# Reading a nanobody interface with a DksA/TraR zinc finger protein

The target is a zinc finger DksA/TraR C4-type domain-containing protein from Actinomycetes, or possibly one domain of it: MNNQVIGADNAGLRPEDLAGLRENLHEQRLFRKDQLQQIAAPSQTRAQRMRGRQAASQMEVHVKLAASARMVLSDVEAALQRMDQGRYGRCHLCAQPIALARLKIVPQARYCGRCHHVREAGR

The starting binder is a nanobody of 116 residues: QLQLVESGGGLVQAGGSLRLSCTASGSIFNAGWFRQGPGKEREFVAYISWFSTITYYADSVKGRFTISRDNAKNTLYLQMNSLKSEDTAVYYCAAVPLYSSDSMVWGKGTRVTVSS

The predicted pose of the binder on its target:
Amino acid sequence: MNNQVIGADNAGLRPEDLAGLRENLHEQRLFRKDQLQQIAAPSQTRAQRMRGRQAASQMEVHVKLAASARMVLSDVEAALQRMDQGRYGRCHLCAQPIALARLKIVPQARYCGRCHHVREAGR
Amino acid sequence: QLQLVESGGGLVQAGGSLRLSCTASGSIFNAGWFRQGPGKEREFVAYISWFSTITYYADSVKGRFTISRDNAKNTLYLQMNSLKSEDTAVYYCAAVPLYSSDSMVWGKGTRVTVSS
Repeated sequence: MNNQVIGADNAGLRPEDLAGLRENLHEQRLFRKDQLQQIAAPSQTRAQRMRGRQAASQMEVHVKLAASARMVLSDVEAALQRMDQGRYGRCHLCAQPIALARLKIVPQARYCGRCHHVREAGR
Repeated sequence: QLQLVESGGGLVQAGGSLRLSCTASGSIFNAGWFRQGPGKEREFVAYISWFSTITYYADSVKGRFTISRDNAKNTLYLQMNSLKSEDTAVYYCAAVPLYSSDSMVWGKGTRVTVSS
């Protein structure tokens, strides 16, 4: 019984703050979907008209950009789900509330600033 | 690696204005301004989304400060009007790189001193 409604209040965030954060997540989702479409679509860009060696180098950059955009998109969609379920705003490692200031910049964050730095150091 | 460089800080009299700039070495997505006053923890000042359609301000600066951005120049701005002595702080920009999942990057800061 200890998992019912605990954390179902989105870490006690006020409705006004949640609304803004949700809108930011939606904006980012739209941007990342468009970003991925542009990377995959045929284009008249100068990079696509370049010679073979430069085209191969540009392809490697596009692969890395697409992978990063998919990763961010996945995190954004997962954050929207957490918000719908009332589980948004707590660190997945230490369970403490993530600072609102951090959420305003990185609304998809799963970890507080401290735990995020620990995970980056381990990579 | 993304770098953020703030500029535009300085000494200004109360009631005056300053405009801060933050220039990024690459494309940034969500971005905002923070500040740290003497003996205080760093606090949120303002935030702006990529399309500039979503902005937030700390209550202490609302109506006096305006955040904006120029994505073509990778630059974030903070227009500070009606400055008060309590606005004295080191101002930092923070941003998420356009293609990073959740890495928040900080600038070095620019000092603003508001004299009475």

Numbering runs sequentially along each chain, without an antibody numbering scheme. Every verdict on binding comes from a modelled complex, so structures and outcomes alike are computed, not measured.

On the target, one helical stretch offers polar N24, E27 and Q28 beside aromatic F31, and another offers L65, S68, V72 and D75. A region of helix and loop adds hydrophobic I105 and V106 among basic side chains. All substitutions are in the binder, each variant being made from the best design so far and compared with it.

## 1. S49N+M104F

Problem: Binder S49 hydrogen-bonds to target E27, and M104 rests against target I105 and V106. What happens when both grow?

Solution: Predicted affinity falls, and the starting design stays. The variant has no reliable modelled placement, and neither substitution can be blamed alone.

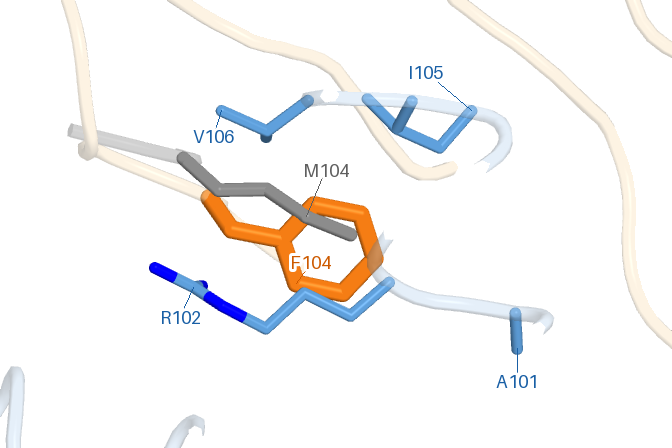
M104F is shown near target A101, R102, I105 and V106, with the old side chain gray, the new one orange and target residues blue. The close-ups each come from a single predicted structure, whose polar contacts are dashed; the text goes by what most predictions agree on, which may be fewer bonds.

## 2. N30E+S49N

Problem: Binder N30 hydrogen-bonds to target N24 and the I105 backbone, while S49 bonds to target E27. How do an acid and an amide fare here?

Solution: The pair is predicted to be strongly deleterious and is dropped. No convincing complex emerges. Glutamate cannot donate asparagine's hydrogen bonds, which may matter, but its effect is not isolated.

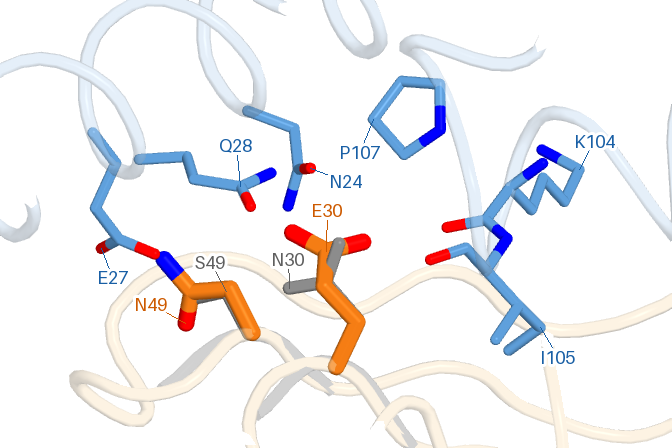
N30E+S49N is overlaid on the earlier pose, near target N24, E27 and I105.

## 3. F29Y+D102E

Problem: Binder F29 lies against target Q28 and F31, and D102 sits near the like charge of target E120. What do an added hydroxyl and a longer acid do?

Solution: This is a better predicted binder, and both substitutions carry forward. Y29 keeps the packing and hydrogen-bonds to target E27 and the Q28 backbone. The binder's W50 backbone also bonds to E27. Binder E102, though near target D75, forms salt bridges and backbone hydrogen bonds with target R102 and R110, and touches A109 and H116. Extra reach plausibly lets the acid pair with the arginines, but either substitution could supply the gain.

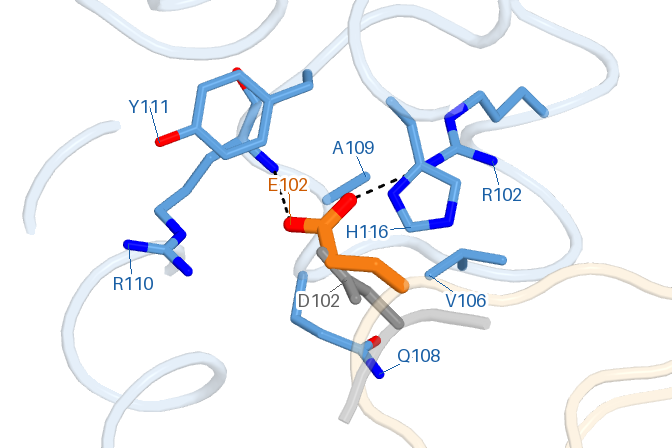
D102E is shown with target R102, A109, R110 and H116.

## 4. G32W+E102Q

Problem: Binder G32 grazes target I105, and E102 pairs with target R102 and R110. What follows from adding a large ring and neutralizing the acid?

Solution: Predicted affinity falls sharply, so neither is kept. The binding geometry is uncertain; crowding and lost salt bridges are both possible causes.

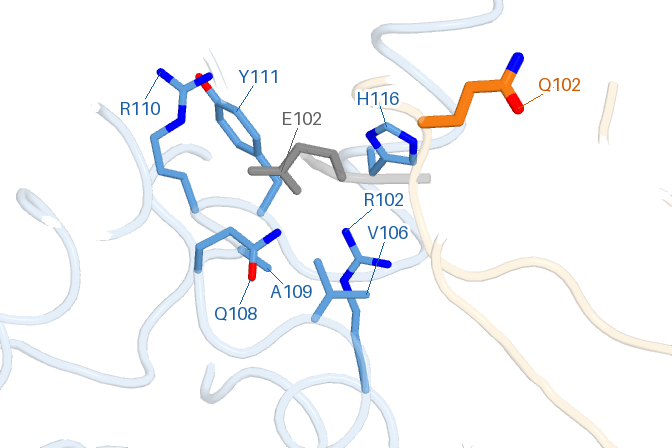
E102Q is superimposed on the earlier pose, beside target R102 and R110.

## 5. Y29G+S100T

Problem: Binder Y29 engages target E27, Q28 and F31, while S100 only brushes target V72 and Q108. What if the ring goes and the serine gains a methyl group?

Solution: The variant is a far poorer predicted binder and is set aside. G29 makes no lasting contact, and T100 only skims target S68 and V72. Binder W50, V96 and Y99 lose contacts, although S103 gains a hydrogen bond to target E120. Losing the ring is a likely cause, but is not tested alone.

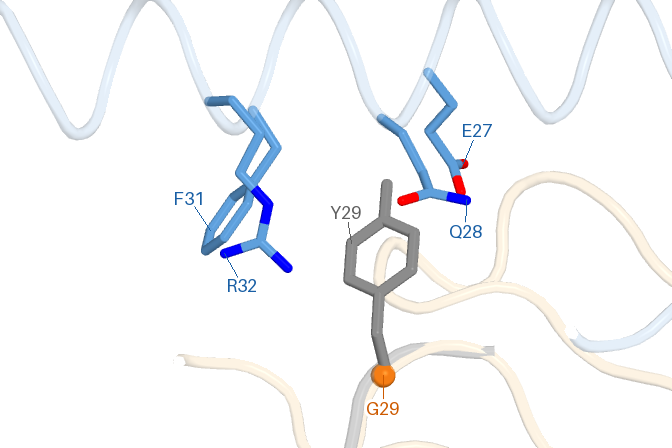
Y29G is shown with target E27, Q28 and F31.

## 6. Y29W+Y56F

Problem: Binder Y29 both packs and hydrogen-bonds around target Q28, and Y56 leans on target K104. How do other aromatics compare?

Solution: Together they are predicted to be harmful and are not retained. W29 still lies against target Q28 and F31 but lacks tyrosine's hydrogen bonds, and F56 meets target G20. Binder W50 also loses its bond to target E27. Ring packing alone may be insufficient, though the two effects cannot be separated.

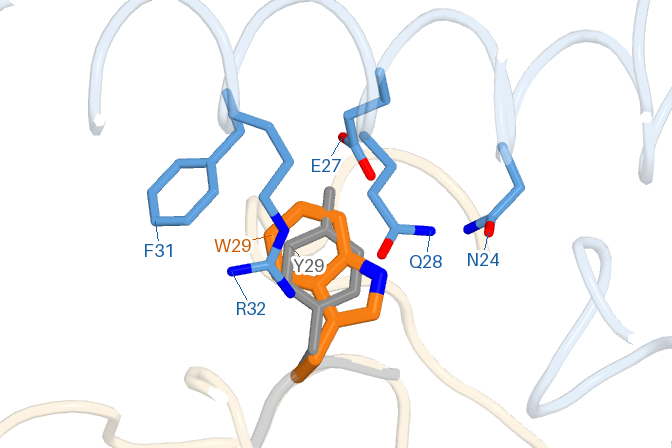
Y29W appears beside target E27, Q28 and F31.

## 7. G32S

Problem: Binder G32 has only glancing contact with target I105. What does a small side chain do here?

Solution: Predicted affinity falls steeply, and glycine stays. S32 sits against target I105, so the contacts do not explain the loss. The position may need glycine's tiny size or backbone freedom.

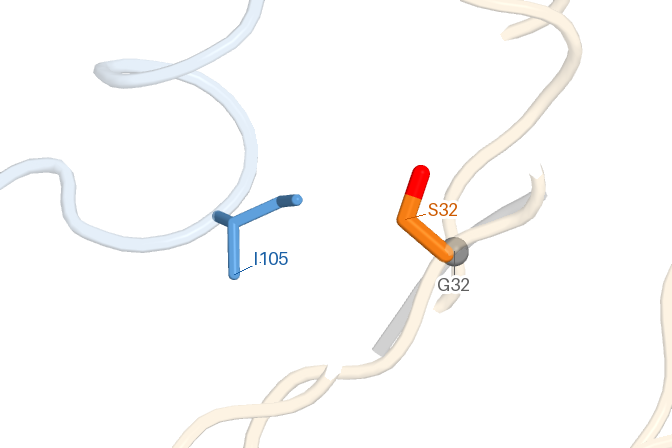
G32S is shown next to target I105.

## 8. F51H

Problem: Binder F51 rests on target E27 and F31. How does a smaller, more polar ring compare?

Solution: Histidine gives a poorer predicted binder, so F51 remains. H51 scarcely reaches either residue. Binder W50 loses its bond to target E27, and Y99 trades its target Q35 bond and S68 packing for a backbone bond to S68. Phenylalanine probably covers this patch more fully.

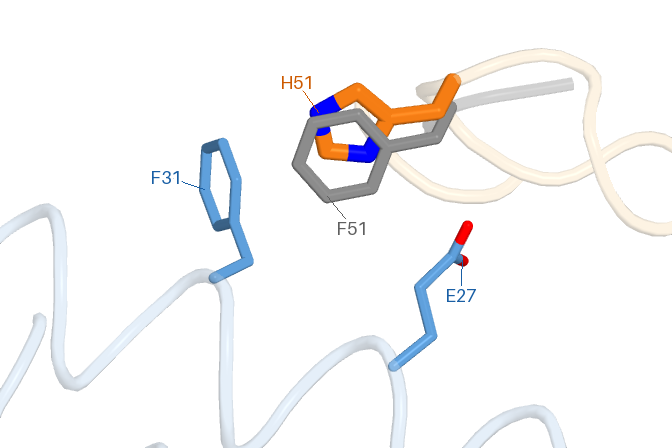
F51H is shown with target E27 and F31.

## 9. Y29L+S101Y

Problem: Binder Y29 contacts target E27, Q28 and F31. Binder S101 touches target V72 and hydrogen-bonds to D75 and, through its own backbone, to Q108. What if the first position loses a ring and the second gains one?

Solution: The combination is predicted to be very harmful and is discarded. No dependable arrangement is found. Tyrosine may crowd serine's niche, and leucine cannot make side-chain hydrogen bonds; either could be responsible.

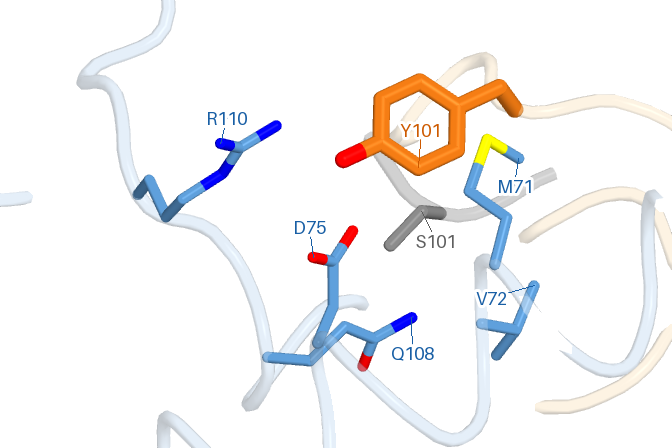
S101Y is laid over the earlier pose, near target V72, D75 and Q108.

## 10. S100F

Problem: Binder S100 lightly touches target V72 and Q108. What does a hydrophobic ring change?

Solution: Predicted affinity falls, and serine is retained. F100 merely grazes target S68. Binder Y29 and Y99 lose bonds to target Q28 and Q35 respectively, and V96 leaves target I105, though Y99 gains a backbone bond to S68. The ring seems to shift the interface while adding little packing.

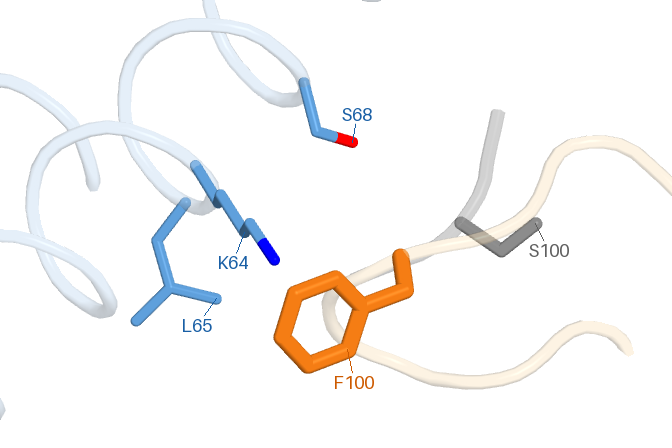
S100F is shown near target K64, L65 and S68, with the old binder overlaid on the new pose.

## 11. N30W

Problem: Binder N30 links target N24 and the I105 backbone through hydrogen bonds, and also lies against I105. How does tryptophan fare?

Solution: It makes a much poorer predicted binder and is rejected. With no trustworthy complex to inspect, the likely reason is that a bulky indole cannot reproduce the compact amide's bridge.

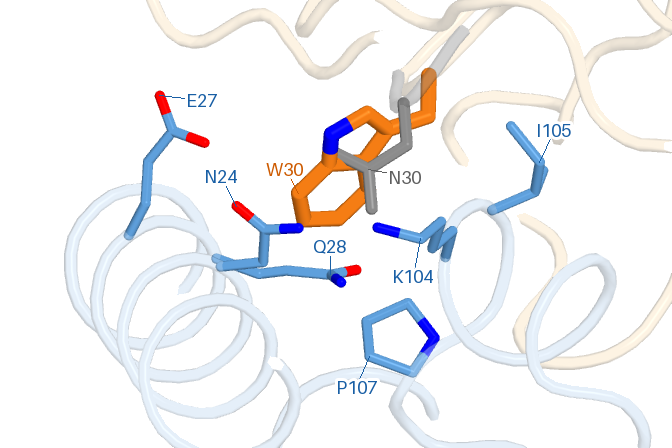
N30W appears with target N24, Q28 and I105.

## 12. G32M

Problem: Binder G32 just reaches target I105. How does a flexible hydrophobic side chain suit that neighbour?

Solution: Methionine is predicted to be severely deleterious, and G32 stays. The variant cannot be placed with confidence. Together with the serine and tryptophan variants, this suggests little tolerance for a side chain here.

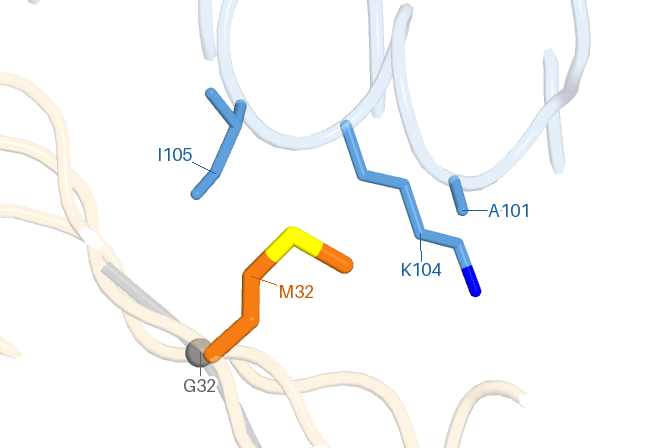
G32M is shown with target A101, K104 and I105.

## 13. V96K

Problem: Binder V96 sits against target I105 and V106. What happens with a long, positively charged side chain?

Solution: Predicted affinity rises, making this the best design so far. K96 keeps contact with target V106 but approaches the like charge of target R32. Binder E102 gains packing against target R110, and Y99 exchanges its target Q35 contacts for a backbone bond to S68. Lysine's own contacts do not explain the gain, which may come from these adjustments.

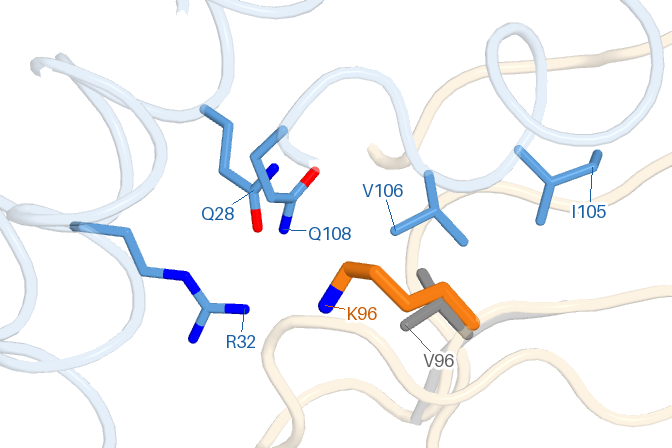
V96K is shown with target R32, I105 and V106.

## 14. I54H

Problem: Binder I54 lies across target E23 and E27. What does histidine do beside these acids?

Solution: The substitution is predicted to be roughly neutral and is not carried forward. H54 retains only the packing with target E23, suggesting that this position's contact with E27 matters little.

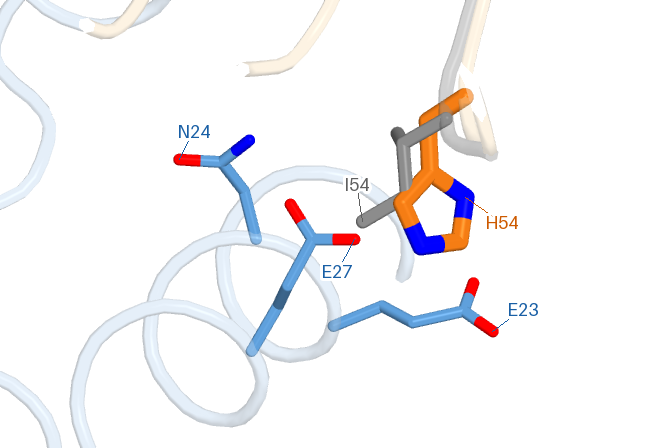
I54H appears beside target E23, N24 and E27.

## 15. K96R

Problem: Binder K96 touches target V106, close to target R32. How does arginine, with the same charge, compare?

Solution: The variant is a poorer predicted binder, so lysine stays. R96 keeps both neighbours and adds hydrogen bonds to target Q28 and the I105 backbone. These contacts leave the decline unexplained; perhaps the broader group costs more to accommodate than its bonds repay.

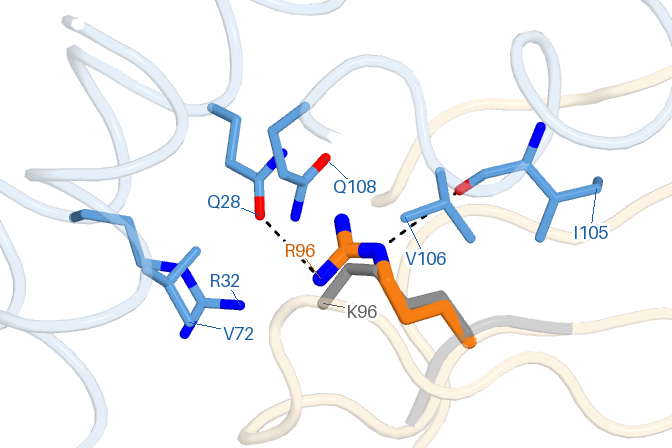
K96R is shown with target Q28, R32, I105 and V106.

## 16. S49T+S103R

Problem: Binder S49 hydrogen-bonds to target E27, while S103 skims target V106 and H116. What do an added methyl group and a positive charge bring?

Solution: Predicted affinity is about unchanged, and the pair is not adopted. T49 keeps the bond and adds packing against target E27, while R103 forms a salt bridge with target E120. The new contacts may be worth little, or the two effects may cancel.

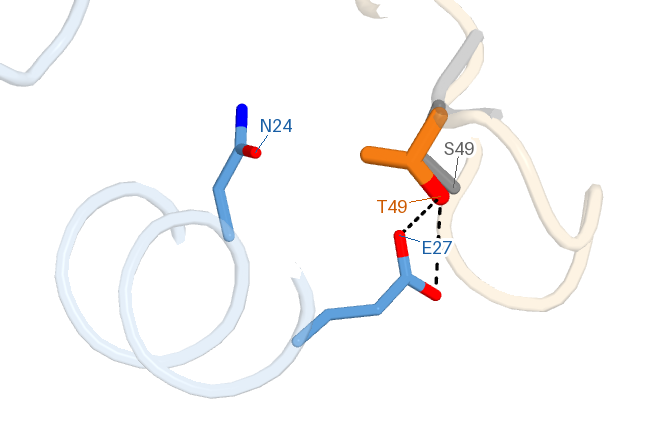
S49T is shown with target N24 and E27.

## What the target wants

The best design overall carries F29Y+V96K+D102E. It is a far better predicted binder than the start, with moderate confidence in its modelled interface.

Its sequence is: QLQLVESGGGLVQAGGSLRLSCTASGSIYNAGWFRQGPGKEREFVAYISWFSTITYYADSVKGRFTISRDNAKNTLYLQMNSLKSEDTAVYYCAAKPLYSSESMVWGKGTRVTVSS

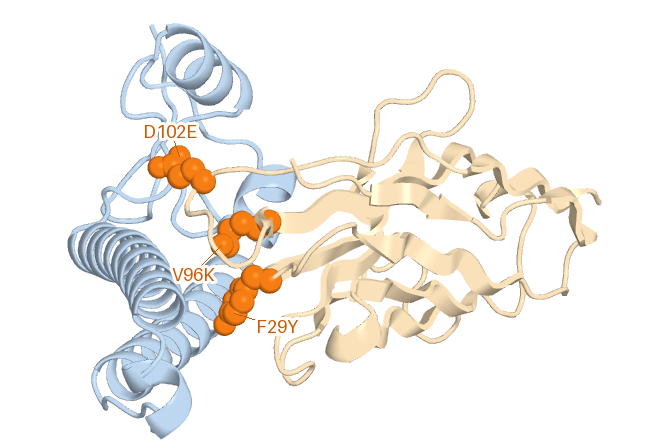
The final complex has the target in pale blue and the binder in pale orange, with the F29Y, V96K and D102E side chains as orange spheres.

Against the target helix bearing E27 and F31, the predictions favor binder aromatics Y29, W50 and F51, with hydroxyl groups at 49 and 53 bonding to E27. Around target I105, they favor a compact amide at binder 30 and glycine at 32, with F34 and M104 supplying hydrophobic packing. In the binder's long loop, they favor lysine over valine or arginine at 96. The preferred design also keeps L98 and Y99 against the target's helices, small serines at 100 and 101, and a glutamate at 102 that reaches target R102 and R110. Binder Y29 and E102 arrive together, so their separate worth is unknown.

The predictions argue most clearly against a side chain at binder 32, bulky rings at 30 or 100, and histidine at 51. Position 54 appears more forgiving. Extra contacts alone do not ensure higher predicted affinity, as G32S and K96R show.